Engineer: The target is the ferric uptake regulation protein from Desulfovibrionaceae: MSFITDIMKTAEQVFIEFLKENNLSMTPQRKIIVETFLETEGHFSAERLCGLVKGKASEIGQATIYRTLKLLVDSGLAESIEVGDGSALYEHSYGHDHHDHLICVHCNRKIEIYDDAIEKRQEEVASELGFKLTRHRMYLFGICPECAGQES

The starting design is a 94-residue minibinder: SPRRKRRIRRLKREFSRQLLTLQKAFEKAARKIKDKRKKKRARFYAKLIKLARPLAQKKFDDLLKTDDNEGLEKLVREVDQFIHELRKFLRKLQ

Where do they meet?

Analyst: Every structure and binding outcome here is a computational prediction, not a measurement. The binder's second and third helices cover the target's N-terminal helical region, including F3, I7, A11 and V14, and its loops around G76, Y94 and Y114. The site is largely nonpolar, with acidic residues such as D6, E21 and E79 alongside.

Engineer: What does A56V do?

Analyst: Binder A56, in helix 2, rests against target F3. By the model, the mutant is about as likely to bind, so the starting design remains the incumbent. Valine still meets F3, and binder L55 reaches target D6, while binder E78 loses its hydrogen bond to F3 and its contact with I4. There seems to be room for a slightly larger side chain.

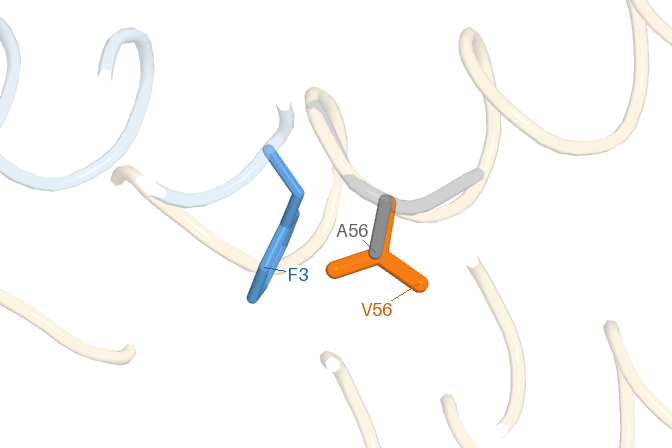
A56V beside target F3, with the old binder overlaid on the new pose, the old side chain gray, the new one orange and target residues blue. Each close-up shows one of several predicted models, with close polar atoms joined by dashes; a bond that most other predictions lack is treated as absent in the text.

Engineer: And A56G/E78Y?

Analyst: A56 touches target F3, while E78, in helix 3, lies against F3 and I4 and hydrogen-bonds to the F3 backbone. The model makes this mutant far less likely to bind. Glycine has no stable contact, and tyrosine only leans on F3. Lost packing, a more flexible helix and the missing glutamate could all contribute.

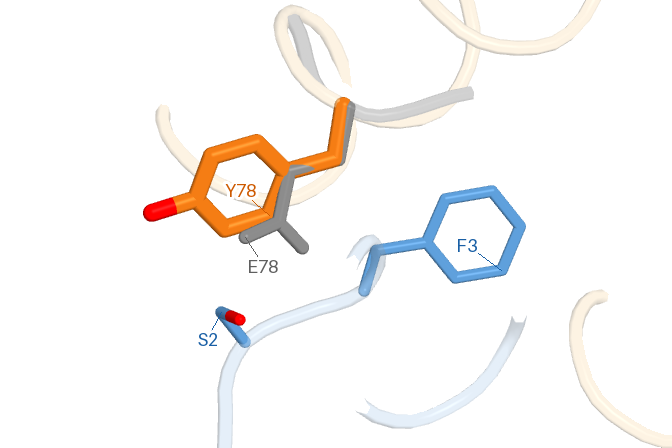
E78Y near target S2 and F3, with the old binder overlaid on the new pose.

Engineer: What about K88F?

Analyst: K88, in helix 3, grazes target D97, Y114 and E119. The predicted likelihood of binding hardly moves, and the incumbent stays. Phenylalanine merely brushes target E112, suggesting a peripheral position.

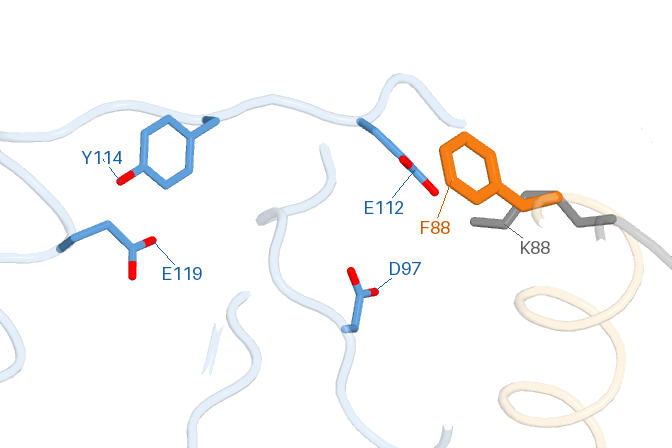
K88F among target D97, E112, Y114 and E119.

Engineer: How does E78M fare?

Analyst: It replaces the glutamate that touches target I4 and bonds to the F3 backbone. Binding is less likely, by the model. Methionine touches both residues but lacks the hydrogen bond. F3 begins a target helix, where exposed backbone amides generally favor a negative charge, so glutamate probably offers something that bulk cannot.

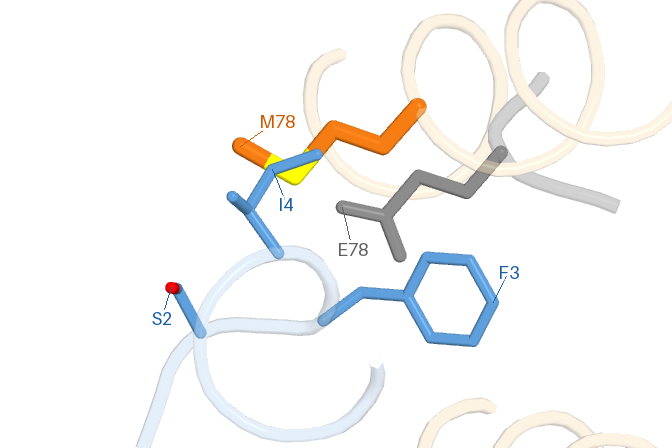
E78M beside target S2, F3 and I4.

Engineer: What happens with Q94D?

Analyst: Q94, the binder's last residue, has no persistent contact with the target. The model finds the mutant about equally likely to bind, and it is not kept. Aspartate finds no partner either. Elsewhere, binder L48 gains target I7 and binder R41 leaves target G76.

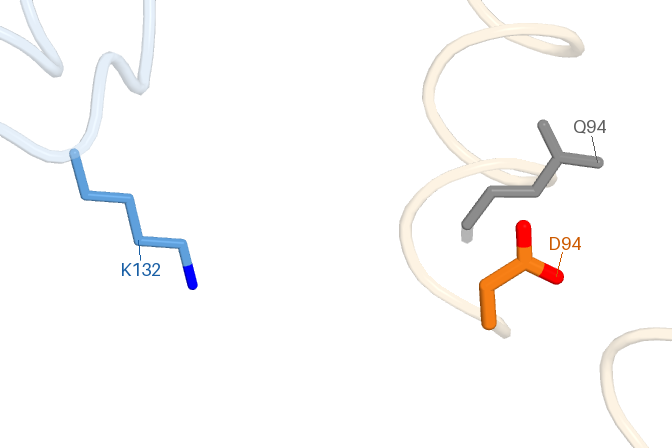
Q94D with target K132.

Engineer: And E78L?

Analyst: Again the old residue is the glutamate against target F3 and I4. This mutant is predicted to be less likely to bind. Leucine meets both without the hydrogen bond, while binder R41 and F89 lose target G76 and S93, respectively. Since A56V loses that bond at no evident cost, the glutamate's charge may matter more than the particular bond.

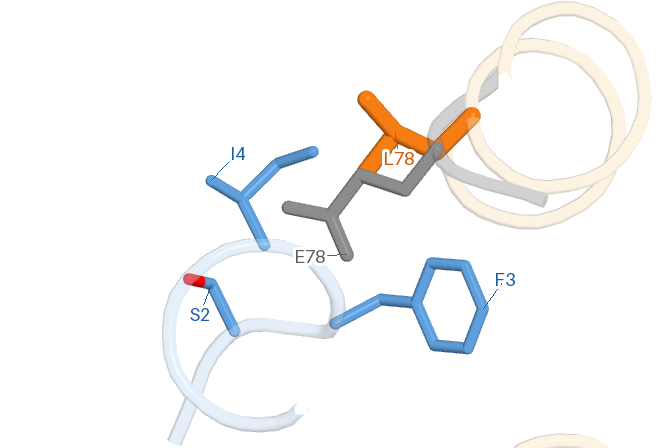
E78L beside target S2, F3 and I4.

Engineer: What does F44Y do?

Analyst: F44, in helix 2, nestles among target A11, V14, G76 and L77. By the model, tyrosine makes binding less likely. It loses A11, and binder R41 loses G76, although binder Q81 gains a hydrogen bond to target H98. The added hydroxyl probably fits this nonpolar pocket poorly.

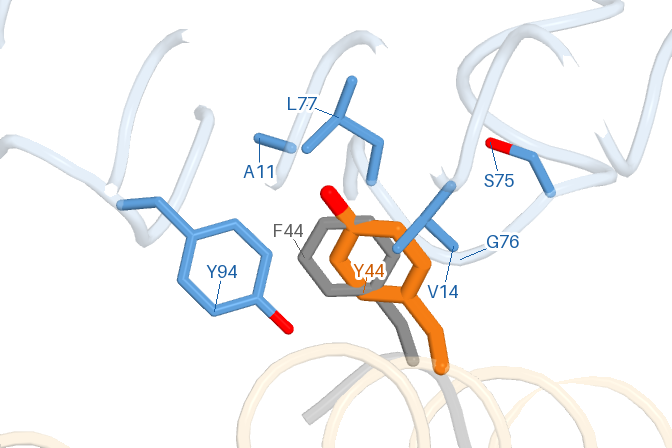
F44Y among target A11, V14, S75, G76, L77 and Y94.

Engineer: How about L48K/Q94Y?

Analyst: L48, in helix 2, lies against target T10 and A11, whereas Q94 has no lasting partner. The mutant is far less likely to bind, by the model, and cannot be placed reliably enough to describe its contacts. Burying a charge at position 48 is a plausible cause, but neither substitution appears alone.

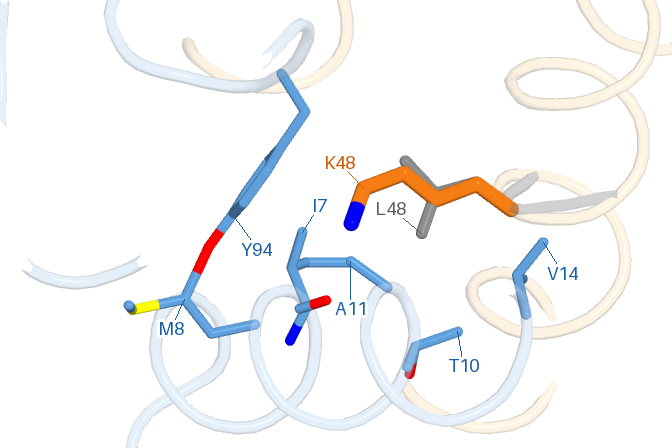
L48K overlaid on the earlier design's pose, near target I7, T10, A11 and V14.

Engineer: And E78I/L93D?

Analyst: E78 engages target F3 and I4, while L93, at the end of helix 3, makes no regular contact. Predicted binding becomes far less likely. Isoleucine touches F3 and I4 without the hydrogen bond, and aspartate gains nothing. Losing glutamate probably hurts again, but the contacts do not explain the size of the drop.

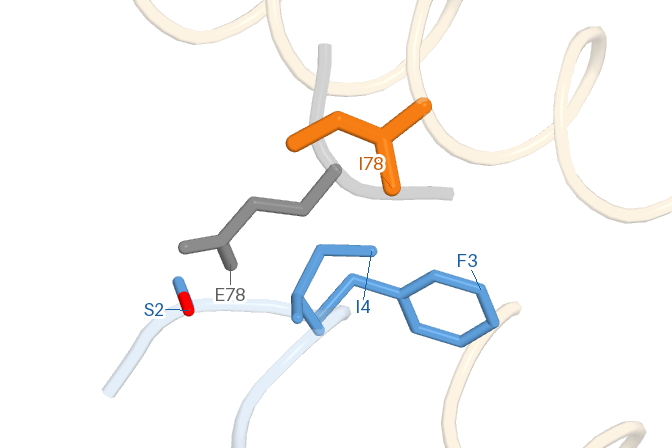
E78I beside target S2, F3 and I4.

Engineer: What about K40N?

Analyst: K40, in helix 2, skims target D74, S75 and G76. By the model, this mutant is more likely to bind, and it becomes the incumbent. Asparagine hydrogen-bonds to the D74 backbone, and binder F44 adds target S75 and Y94, though binder Y45 loses its bond to the backbone of target S93. The shorter polar side chain seems better matched to the nearby backbone.

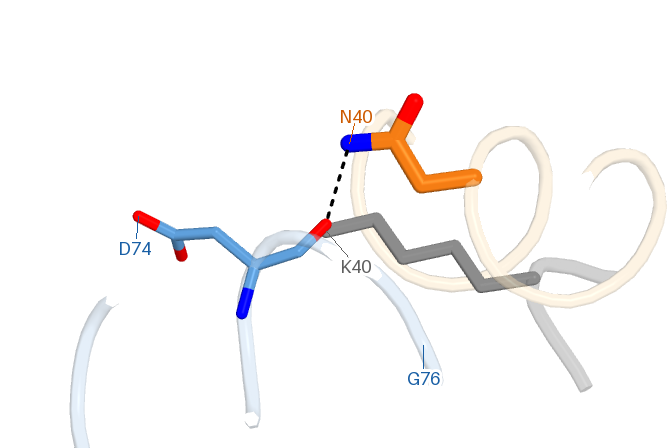
K40N beside target D74 and G76.

Engineer: With N40 in place, how does F44Y fare?

Analyst: F44 now touches target A11, V14, S75, G76, L77 and Y94. The model rates the mutant less likely to bind than the incumbent. Tyrosine picks up target S93 but gives up A11, S75 and Y94, again suggesting that the hydroxyl disturbs the ring's fit.

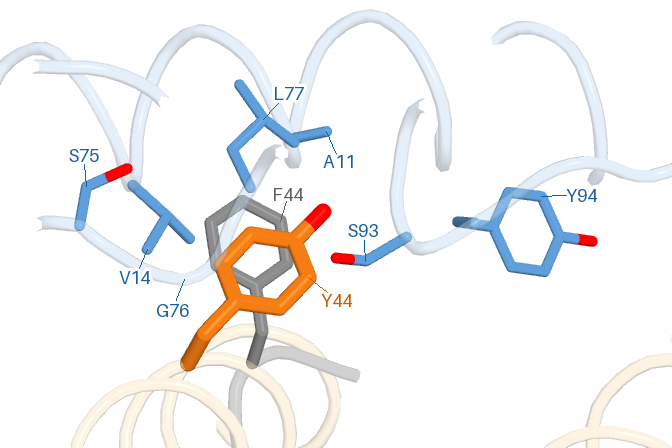
F44Y among target A11, V14, S75, G76, L77, S93 and Y94.

Engineer: And F44M?

Analyst: It replaces the same ring, between target A11 and V14 and the G76 loop. Binding is less likely in the prediction. Methionine retains only G76 and L77, and gains elsewhere, including binder Y45's bond to target S93, do not compensate. A flexible chain apparently fills the pocket less well.

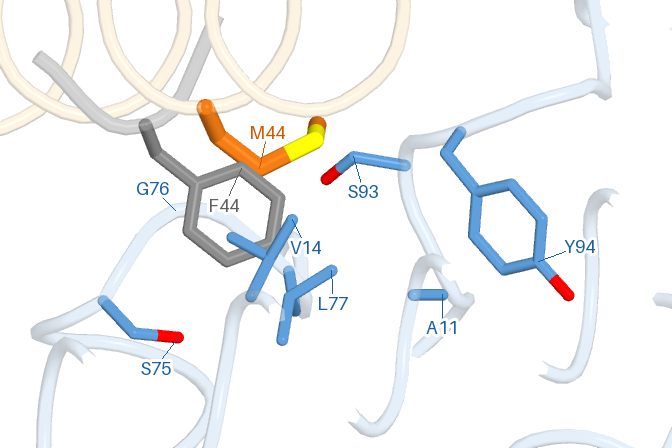
F44M among target A11, V14, S75, G76, L77, S93 and Y94.

Engineer: What does F44T do?

Analyst: The phenylalanine bridging target A11, V14 and L77 gives way to a small polar residue. This mutant is less likely to bind, according to the model, so F44 stays. Threonine touches L77 and hydrogen-bonds to the backbone of target S75. Tyrosine, methionine and threonine all lose A11, so spanning the pocket seems important.

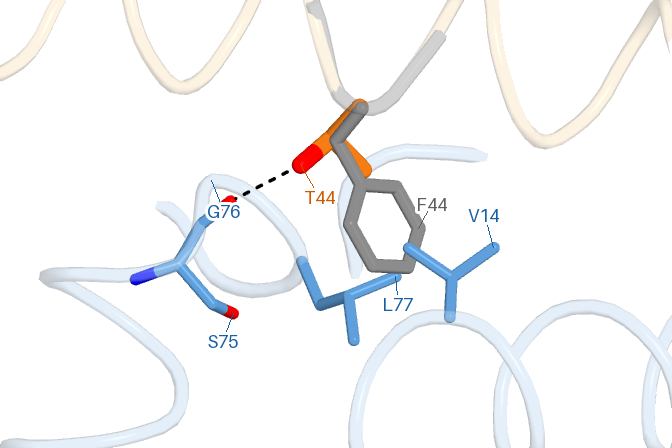
F44T near target V14, S75, G76 and L77, with the old binder overlaid on the new pose.

Engineer: How about K59H/D80R?

Analyst: K59, in helix 2, bonds to the backbone of target M1 and forms a salt bridge with D6. D80, in helix 3, has no stable target partner. The model finds the pair more likely to bind, and both join N40 in the incumbent. Histidine lies against target S2 and F3 and hydrogen-bonds to D6, while arginine brushes target Y114. The ring's packing may help, as may replacing an acid near an acidic target, but their effects cannot be separated.

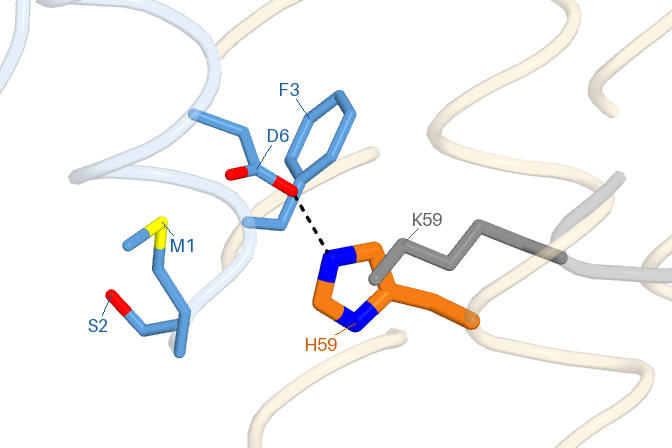
K59H beside target M1, S2, F3 and D6.

Engineer: What happens with Y45F/F89I?

Analyst: Y45, in helix 2, contacts target Y94, and F89, in helix 3, contacts target S93. Binding is more likely, by the model, so both substitutions are carried forward. F45 keeps Y94, I89 only grazes S93, and binder R41 gains a hydrogen bond to the backbone of target G76. The Y45 hydroxyl, no longer bonded to the target, may be dispensable, though neither substitution can take the credit alone.

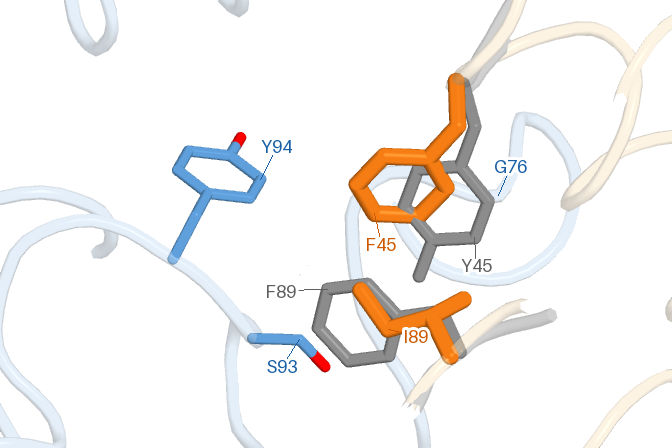
Y45F/F89I near target G76, S93 and Y94.

Engineer: And Q81L/I89G?

Analyst: Q81, in helix 3, meets target H98 and Y114, while I89 lightly touches S93. The mutant is predicted to be about as likely to bind, leaving the incumbent in place. Leucine keeps only Y114, glycine has no lasting contact, and binder F45 loses target Y94. These contacts appear to carry little weight.

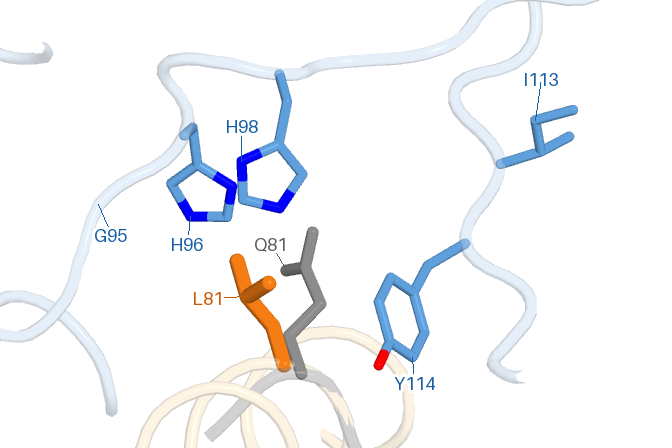
Q81L near target G95, H96, H98, I113 and Y114.

Engineer: What about A52G/R80S?

Analyst: A52, in helix 2, just reaches target F3 and I7, and R80 now rests on target Y114. The modelled likelihood of binding is essentially unchanged, and neither substitution is kept. Glycine still skims F3 and I7, and serine loses Y114. Binder L48 and L55 gain target I7 and D6, respectively, perhaps offsetting that loss.

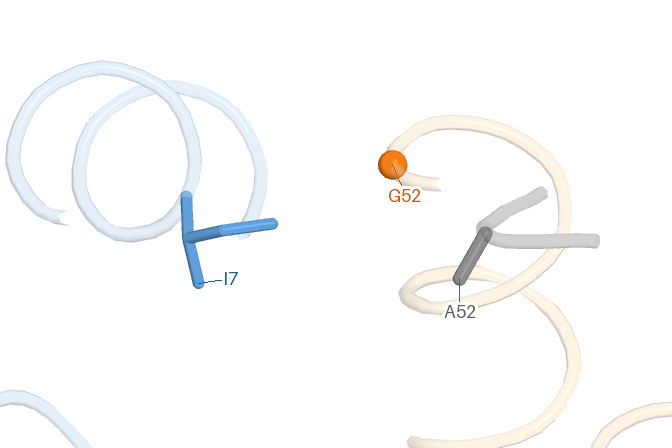
A52G beside target I7.

Engineer: How does Q81W fare?

Analyst: It replaces the glutamine against target H98 and Y114. By the model, binding is about equally likely, so the incumbent stands. Tryptophan keeps Y114 and trades H98 for target I4 and Y94. The position seems to accept bulk without rewarding it.

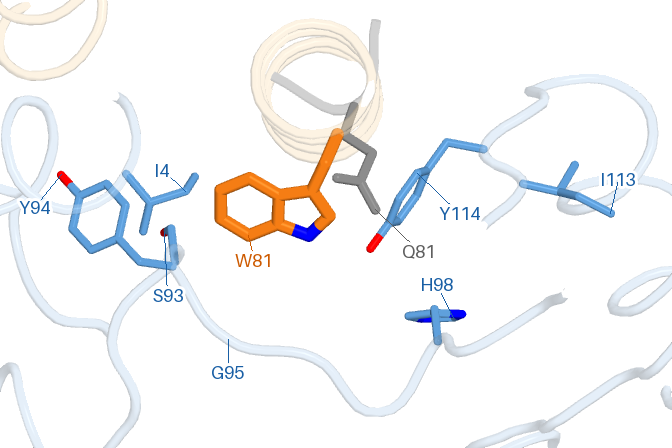
Q81W among target I4, Y94, H98 and Y114.

Engineer: Which design comes out best overall?

Analyst: The one carrying K40N/Y45F/K59H/D80R/F89I, which the model makes far more likely to bind than the start, with a confidently predicted interface: SPRRKRRIRRLKREFSRQLLTLQKAFEKAARKIKDKRKKNRARFFAKLIKLARPLAQKHFDDLLKTDDNEGLEKLVREVRQFIHELRKILRKLQ

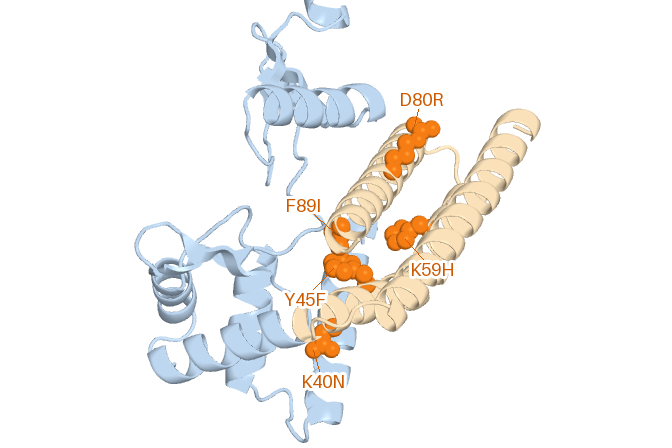
The whole final complex, with the target pale blue, the binder pale orange and side chains that differ from the start as orange spheres.

Engineer: What does this target want from a binder?

Analyst: The predictions favor a nonpolar core. Phenylalanine at binder position 44 spans target A11, V14, G76 and L77, with binder L48 nearby on T10 and A11. Binder A56, L75, V79 and F82 surround target F3, and glutamate is preferred at 78, facing the start of that target helix.

Around the core, they favor asparagine at 40, bonding to the backbone of target D74. Binder R37, R41, K47 and R91 pair with target D74, E79, E21 and E123, respectively, although no mutant tests them. H59 with R80, and F45 with I89, are favored as pairs, while positions 81 and 88 tolerate quite different side chains.

The predictions argue against tyrosine, methionine or threonine at 44 and hydrophobic replacements at 78. Lysine at 48, glycine at 56 and aspartate at 93 also look risky, though that evidence comes only from double mutants.